Engineer: The target is a group 1 truncated hemoglobin from Actinomycetes. Where does the binder sit on it?

Analyst: In a largely hydrophobic site between several target helices, edged by loops and polar side chains. Every structure and binding effect here is computed, and none is measured.

Engineer: The target sequence is: MASDYERIGGGPAVSAVVDEFYQRLTADDQVSHYFQDVSLPTLKRHQVLMITTILGGPNQYDGRPLDEAHRPLGITEPDYQRVGSHLMSTLQDAGVPDDIQGRVGEALGQVRGSIVTSPS

The starting design, a two-helix minibinder of 69 residues, is: PEELERRRREREREFREMQRSLIRMAQRMLRRMPGPGSPEAIIVVIAVVMVANTFIMIYYTRQLKKDEQ

In silico complex, binder last:
Amino acid sequence: MASDYERIGGGPAVSAVVDEFYQRLTADDQVSHYFQDVSLPTLKRHQVLMITTILGGPNQYDGRPLDEAHRPLGITEPDYQRVGSHLMSTLQDAGVPDDIQGRVGEALGQVRGSIVTSPS
Amino acid sequence: PEELERRRREREREFREMQRSLIRMAQRMLRRMPGPGSPEAIIVVIAVVMVANTFIMIYYTRQLKKDEQ
Repeated sequence: MASDYERIGGGPAVSAVVDEFYQRLTADDQVSHYFQDVSLPTLKRHQVLMITTILGGPNQYDGRPLDEAHRPLGITEPDYQRVGSHLMSTLQDAGVPDDIQGRVGEALGQVRGSIVTSPS
Repeated sequence: PEELERRRREREREFREMQRSLIRMAQRMLRRMPGPGSPEAIIVVIAVVMVANTFIMIYYTRQLKKDEQ
């Protein structure tokens, strides 16, 4: 009966993790430059909304694949790894067990090619 | 002003398409994991989404700024 979203603590739990993640990113001189023109309140709101949609939303496949999308996001490999490291620290401080953190690391490695463009 | 508004609508469409693509990828990942309703699967998917959507938002913001120049 409870949604997946509610099973992990709902809005307060998600918001706390999102807040800590971006606090770490904006405090890190290596990656903070990505956020200079970004409204953090807007970014956090979009993250919470997207997570809510994924975990509590209806059937999400509309039948049309987006296999023609070439979206180089302009993110370097070192910056991707740095952002991932901050996420892992955020999860650790939230009490996420080590084996789950390992699975997160594996998943981030698997999607890397969709996110990271070649170094320029 | 009409050209700037057209570019903004174009960027918003691009942004929504990237978000829908991320949602589909995340839901596919969740379905493929052992115990798709488990706390482990949920946490893994959330983590990936946080990273990917962060960069989508950064890209969108940078494109809007370029369009205004």

The first trial is M57Y, in the binder's second helix, where methionine rests against target L43 and H46. True or false: predicted binding changes very little.

Analyst: False; it improves, and this becomes the current lead. Tyrosine keeps both contacts and reaches target V38 and T42, so its broad ring probably covers this patch more fully.

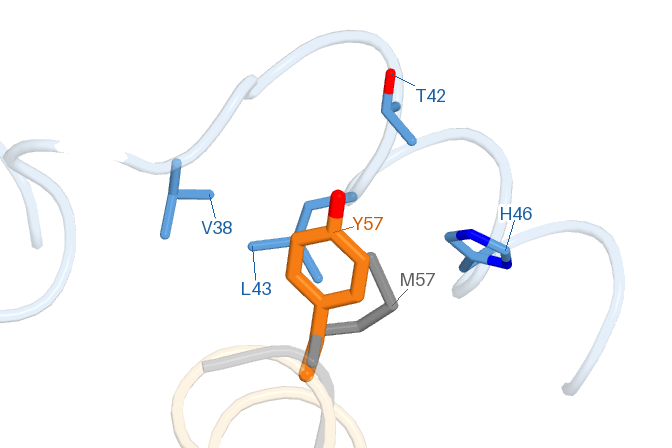
M57Y beside target V38, T42, L43 and H46, with the old side chain gray, the new one orange and target residues blue. These views use one predicted model apiece and draw its polar contacts as dashes; the text goes by what most predictions agree on, which may be fewer bonds.

Engineer: Next is V45W/F55M. Binder V45 grazes target I54, while F55 nestles against target I75, Y80 and V83. Is that a predicted improvement or a regression?

Analyst: A large regression. No reliable bound arrangement emerges, so the new contacts are unknown. Tryptophan may crowd the site, or the aromatic ring at 55 may be missed.

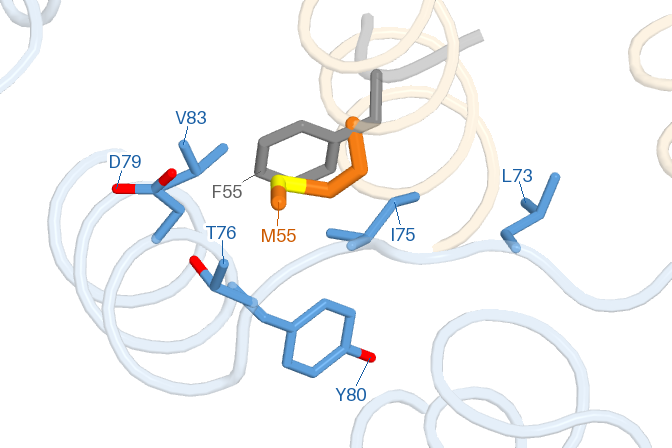
F55M with target L73, I75, T76, D79, Y80 and V83.

Engineer: L30R replaces a first-helix leucine that only brushes target D4 and L55. Is it an upgrade in modelled binding?

Analyst: No, a sideways move. Arginine forms a salt bridge with target D4, but competition from water may leave little net gain. The current lead stays.

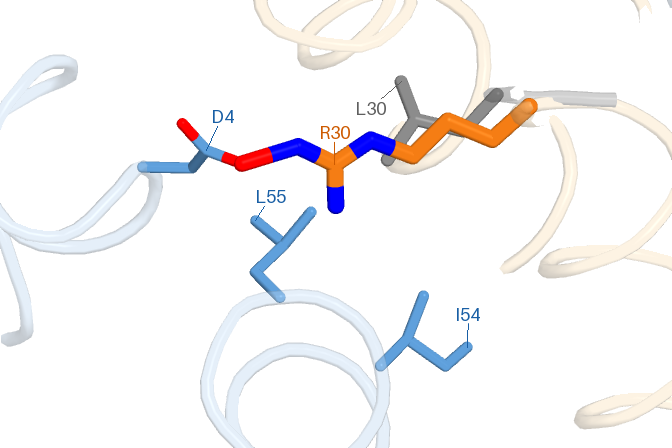
L30R with target D4, I54 and L55.

Engineer: In M33W/V48M/I58M, the binder's loop residue M33 skims target R103, V48 meets target A107 and V111, and I58 meets target Y34 and F35. True or false: predicted binding hardly moves.

Analyst: False; it deteriorates sharply. W33 remains marginal, M48 loses target A107, and M58 trades target F35 for I75. Flexible methionines may fit less snugly than branched side chains, though no single replacement can be blamed.

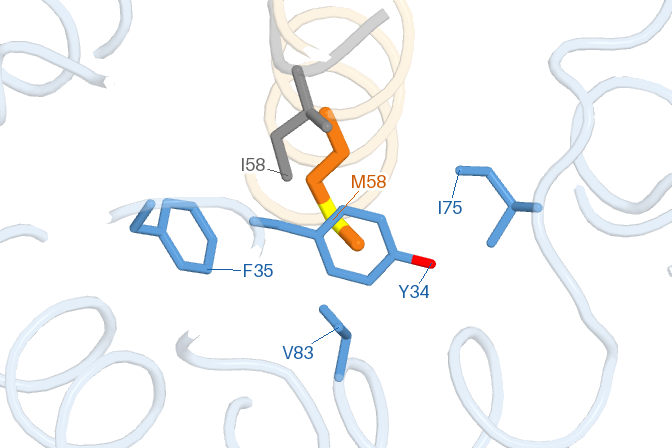
I58M with target Y34, F35, I75 and V83.

Engineer: Q27V/A52S alters a glutamine lightly touching target T53 and I54, and an alanine against target I115. Improvement or regression?

Analyst: Neither; it is predicted to bind on par with the current lead. Valine finds target Y61, while serine makes only faint contact with target V111 and I115. The effects could be small or could cancel.

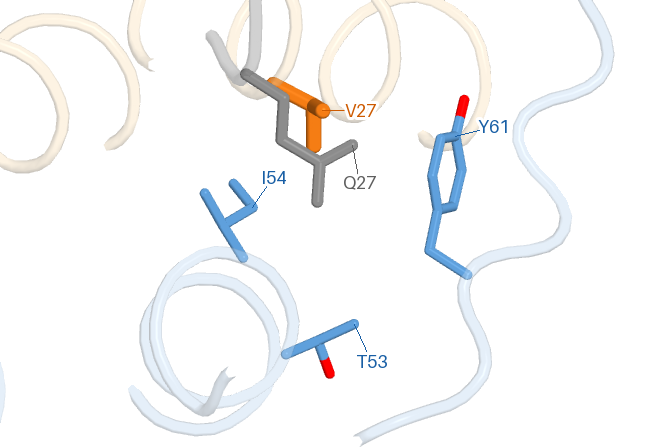
Q27V with target T53, I54 and Y61.

Engineer: P39L/T61V changes opposite ends of the second helix, where P39 grazes target R7 and T61 contacts target V38. Is it an upgrade?

Analyst: Yes, a predicted upgrade, and both replacements carry forward. Leucine only skims target R7 and I8, while valine meets target D37 and V38. Better helix formation or nonpolar contact might explain it, but neither replacement is tested alone.

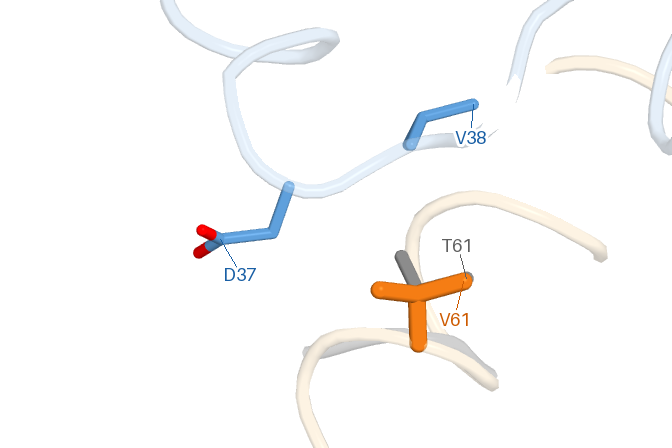
T61V with target D37 and V38.

Engineer: V44I enlarges a side chain lying against target R103 and V104. True or false: computed binding changes very little.

Analyst: True. Isoleucine has the same partners, so its extra carbon apparently finds nothing useful to fill. Valine stays.

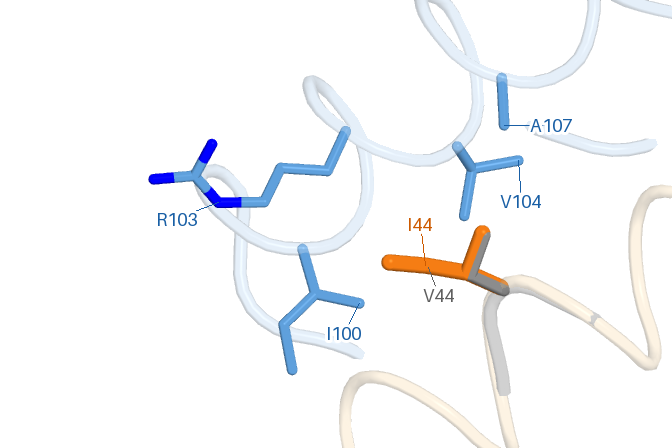
V44I with target I100, R103, V104 and A107.

Engineer: R32Q/L39P/Y57M includes two reversions. Binder R32 has no consistent partner, L39 brushes target R7 and I8, and Y57 covers target V38, T42, L43 and H46. Does predicted binding improve or regress?

Analyst: It regresses. Q32 and P39 make no lasting contact, M57 gives up target V38 and T42, and salt bridges to target R71 and R103 disappear. Losing tyrosine plausibly contributes, given its earlier benefit alone.

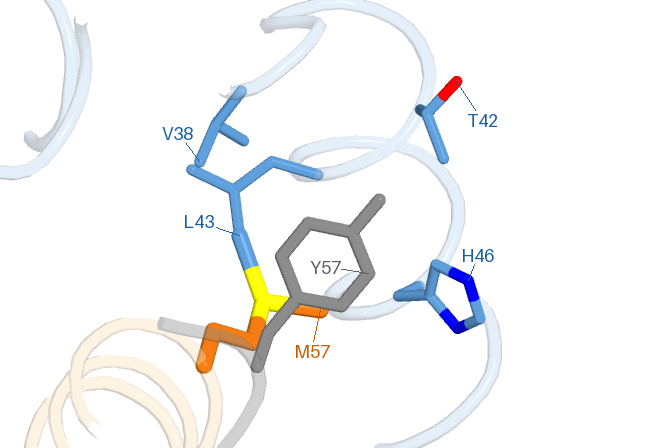
Y57M with target V38, T42, L43 and H46.

Engineer: Consider A47Y/N53L/K65L. Binder A47 sits against target L87 and V104, N53 meets target Q47, and K65 forms a salt bridge with target D37. An upgrade?

Analyst: No, a large predicted downgrade. Y47 contacts target V17, L87, T90 and L91, L53 contacts target H46, Q47 and M50, and L65 keeps target D37 without the charge pairing. Despite the added contacts, tyrosine may be too bulky for alanine's space, and removing polar groups may also cost something.

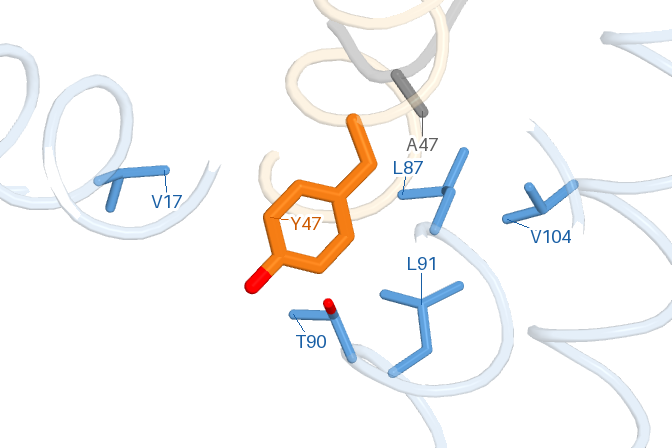
A47Y with target V17, L87, T90, L91 and V104.

Engineer: Y59R replaces a tyrosine leaning on target L73. True or false: expected binding stays much the same.

Analyst: True. Arginine keeps that contact, reaches target R71 and hydrogen-bonds to the backbone of target P72. Ordering such a flexible side chain may offset those gains, and it is not adopted.

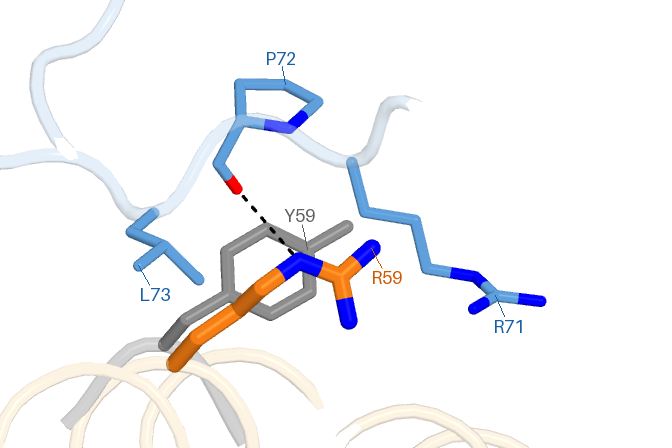
Y59R with target R71, P72 and L73.

Engineer: Q27R returns to the glutamine that skims target T53 and I54. Improvement or regression?

Analyst: Neither; modelled binding is level, so the current lead stands. Arginine donates a hydrogen bond to the backbone of target T53, which seems to add little by itself.

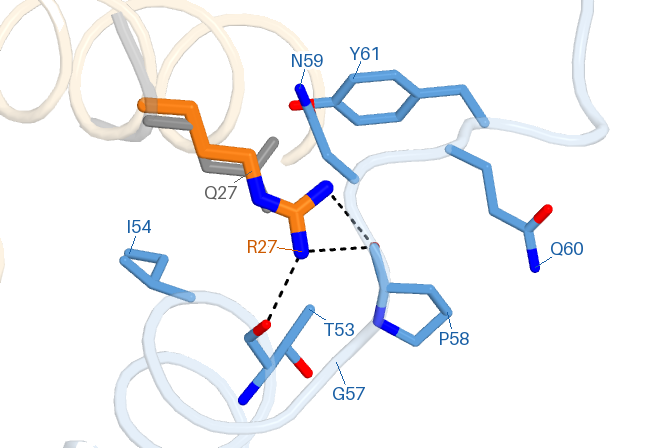
Q27R with target T53, I54, G57, P58, N59, Q60 and Y61.

Engineer: In Q19M/S21M, on the first helix, Q19 touches target M50 and S21 has no regular partner. Is this an upgrade?

Analyst: No, a predicted downgrade. M19 adds target H46, M21 remains unengaged, and binder Y57 loses target T42. The contacts don't clearly explain the result, though exposing nonpolar side chains could be unfavorable.

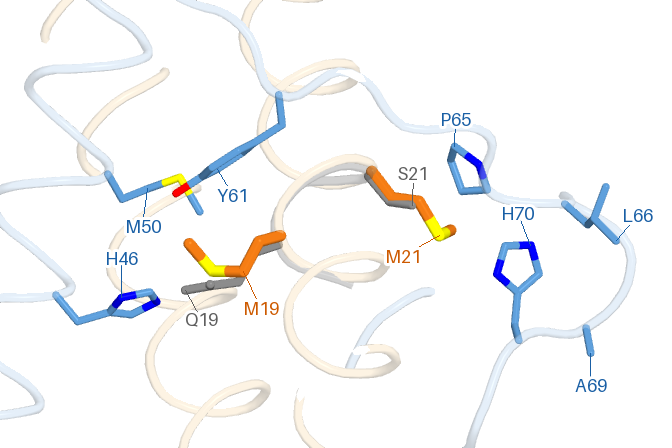
Q19M/S21M with target H46, M50, Y61, P65, L66, A69 and H70.

Engineer: Now R24Y/L39K/I42F. Binder R24 grazes target P65, L39 grazes target R7 and I8, and I42 lies against target D4, I8 and L55. True or false: predicted binding barely shifts.

Analyst: True, and none is kept. Y24 meets target Y61, K39 brushes target I8, and F42 adds target R7. Binder E40 loses its salt bridge to target R103, perhaps balancing the new aromatic contacts.

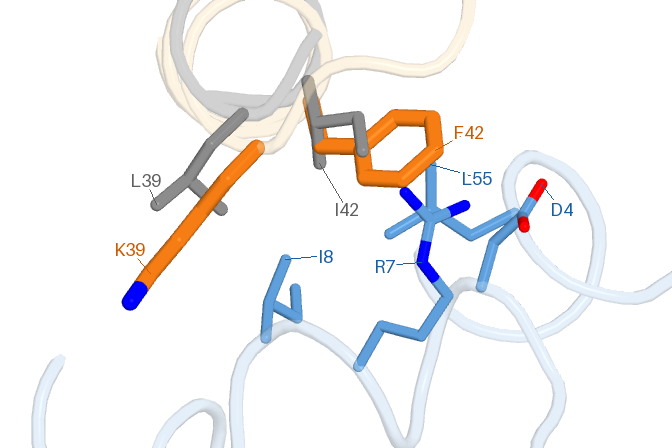
L39K/I42F with target D4, R7, I8 and L55.

Engineer: In Q27R/I46T/N53Q, binder Q27 lightly touches target T53 and I54, I46 contacts target I51 and L55, and N53 contacts target Q47. Improvement or regression?

Analyst: A predicted improvement, and all three enter the current lead. R27 hydrogen-bonds to the backbone of target T53, and T46 retains only target I51. Q53 keeps target Q47 and hydrogen-bonds to the backbone of target H46. Since Q27R alone is neutral, the gain probably involves the other replacements. Glutamine's longer reach is a plausible cause, but it isn't isolated.

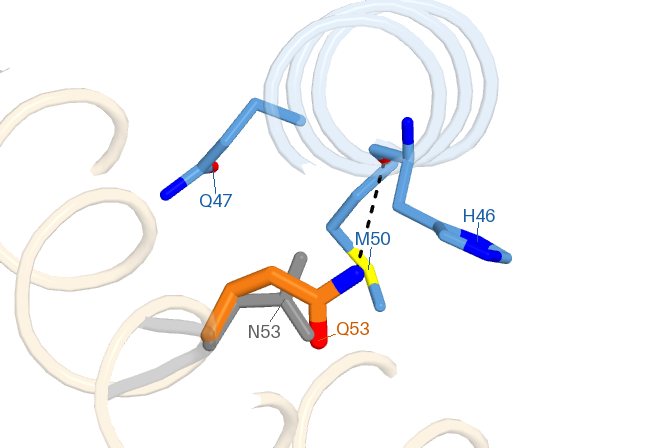
N53Q with target H46, Q47 and M50.

Engineer: V44I comes up again on this new background, with valine still against target R103 and V104. Is it an upgrade here?

Analyst: No, a sideways move in computed binding. Isoleucine again keeps the same partners, suggesting that either branched side chain suits this spot.

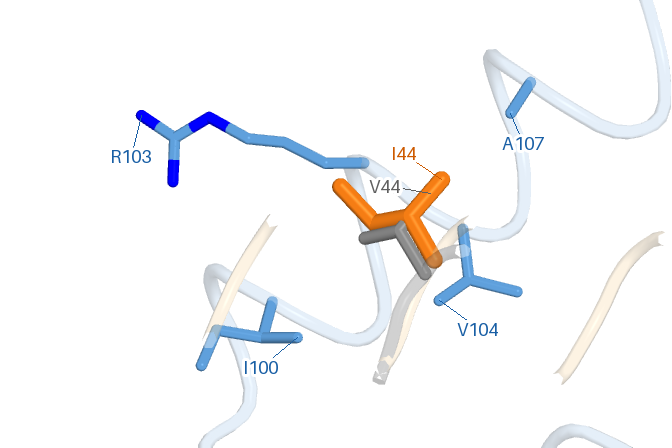
V44I with target I100, R103, V104 and A107.

Engineer: R27P/E40F changes the arginine bonded to target T53, and a glutamate that touches target I100 and pairs with target R103. True or false: predicted binding changes very little.

Analyst: False; it falls steeply. P27 contacts target N59 and lacks the hydrogen bond, while F40 keeps both neighbors without the salt bridge. Proline may distort the first helix, and the lost charge pairing may add to the damage.

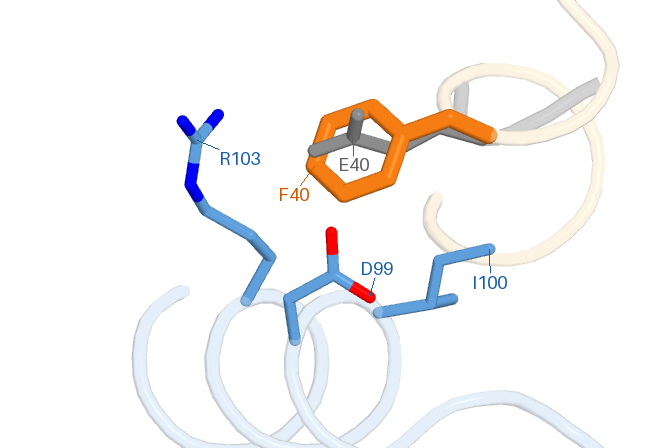
E40F with target D99, I100 and R103.

Engineer: R20M replaces a first-helix arginine lying along target Y61 and L66. Improvement or regression?

Analyst: Neither; predicted binding is comparable, and arginine stays. Methionine has no steady partner, and binder I23 also loses target Y61, so these loop contacts seem to contribute little.

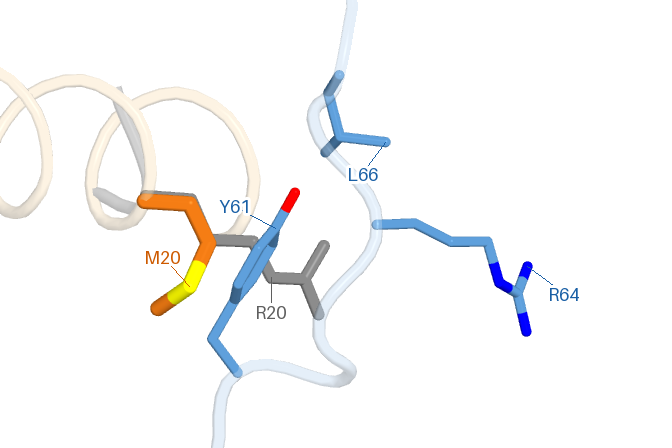
R20M with target Y61, R64 and L66.

Engineer: V61P changes the second-helix valine against target D37 and V38. Is it an upgrade?

Analyst: No, a severe downgrade in modelled binding. Proline scarcely reaches either residue, and binder Y57 loses target V38. Proline cannot donate the backbone hydrogen bond a helix needs, so it likely disturbs this stretch.

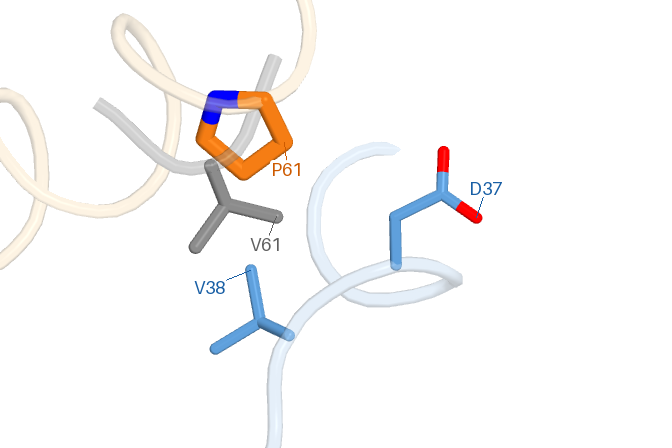
V61P with target D37 and V38.

Engineer: Q53H replaces the glutamine that touches target Q47 and bonds to the backbone of target H46. True or false: expected binding is about unchanged.

Analyst: True. Histidine contacts target H46, Q47 and M50, and its hydrogen bond goes to target Q47 instead. One polar interaction appears to substitute for another, and glutamine stays.

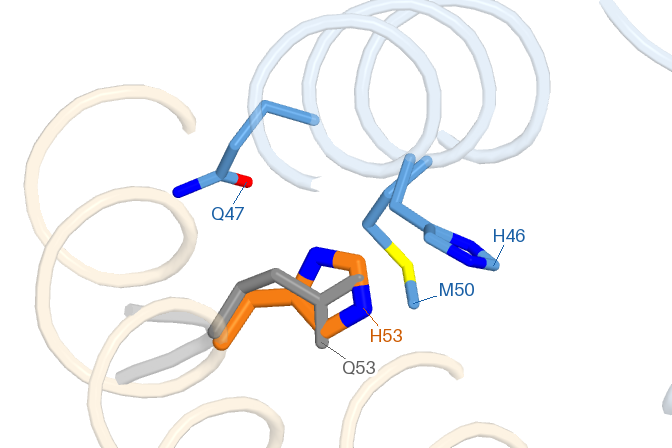
Q53H with target H46, Q47 and M50.

Engineer: Which design is best overall?

Analyst: The one carrying Q27R/P39L/I46T/N53Q/M57Y/T61V. It is predicted to bind far better than the start, with a confidently modelled interface. Its sequence is: PEELERRRREREREFREMQRSLIRMARRMLRRMPGPGSLEAIIVVTAVVMVAQTFIYIYYVRQLKKDEQ

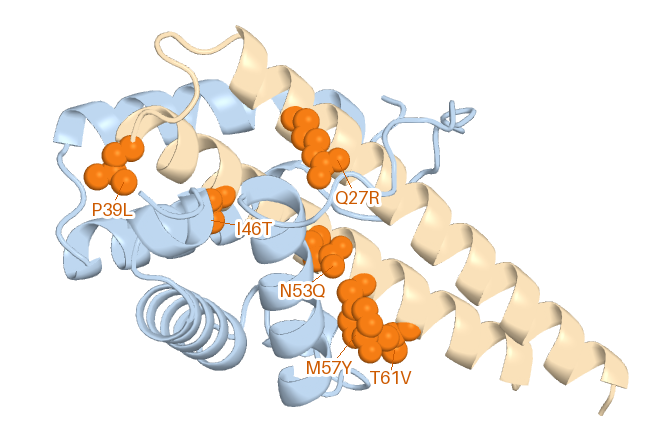
The whole final complex, with the target pale blue, the binder pale orange and side chains that differ from the start as orange spheres.

Engineer: What does this target want from a binder?

Analyst: The predictions favor an unbroken, mostly nonpolar second helix with side chains sized to the site. Binder I42, I43, V44, A47, V48, V49, M50, V51, F55 and I58 supply much of the hydrophobic contact, while T54 hydrogen-bonds to target Y22 and Q47. On the first helix, binder F15, L22, I23 and A26 cover target H46, M50, T53 and I54. Many of these binder positions are never varied, so their roles rest on modelled contacts.

The clearest single preference is tyrosine at binder 57. The predictions also favor leucine at 39 together with valine at 61, and glutamine at 53 together with threonine at 46 and arginine at 27. Histidine serves about equally at 53, as does isoleucine at 44.

They disfavor proline at 61, and combinations that put proline at 27, large aromatics at 45 or 47, or methionines at 48 and 58 or at 19 and 21. An extra salt bridge or hydrogen bond from arginine at 27, 30 or 59 brings little predicted benefit by itself.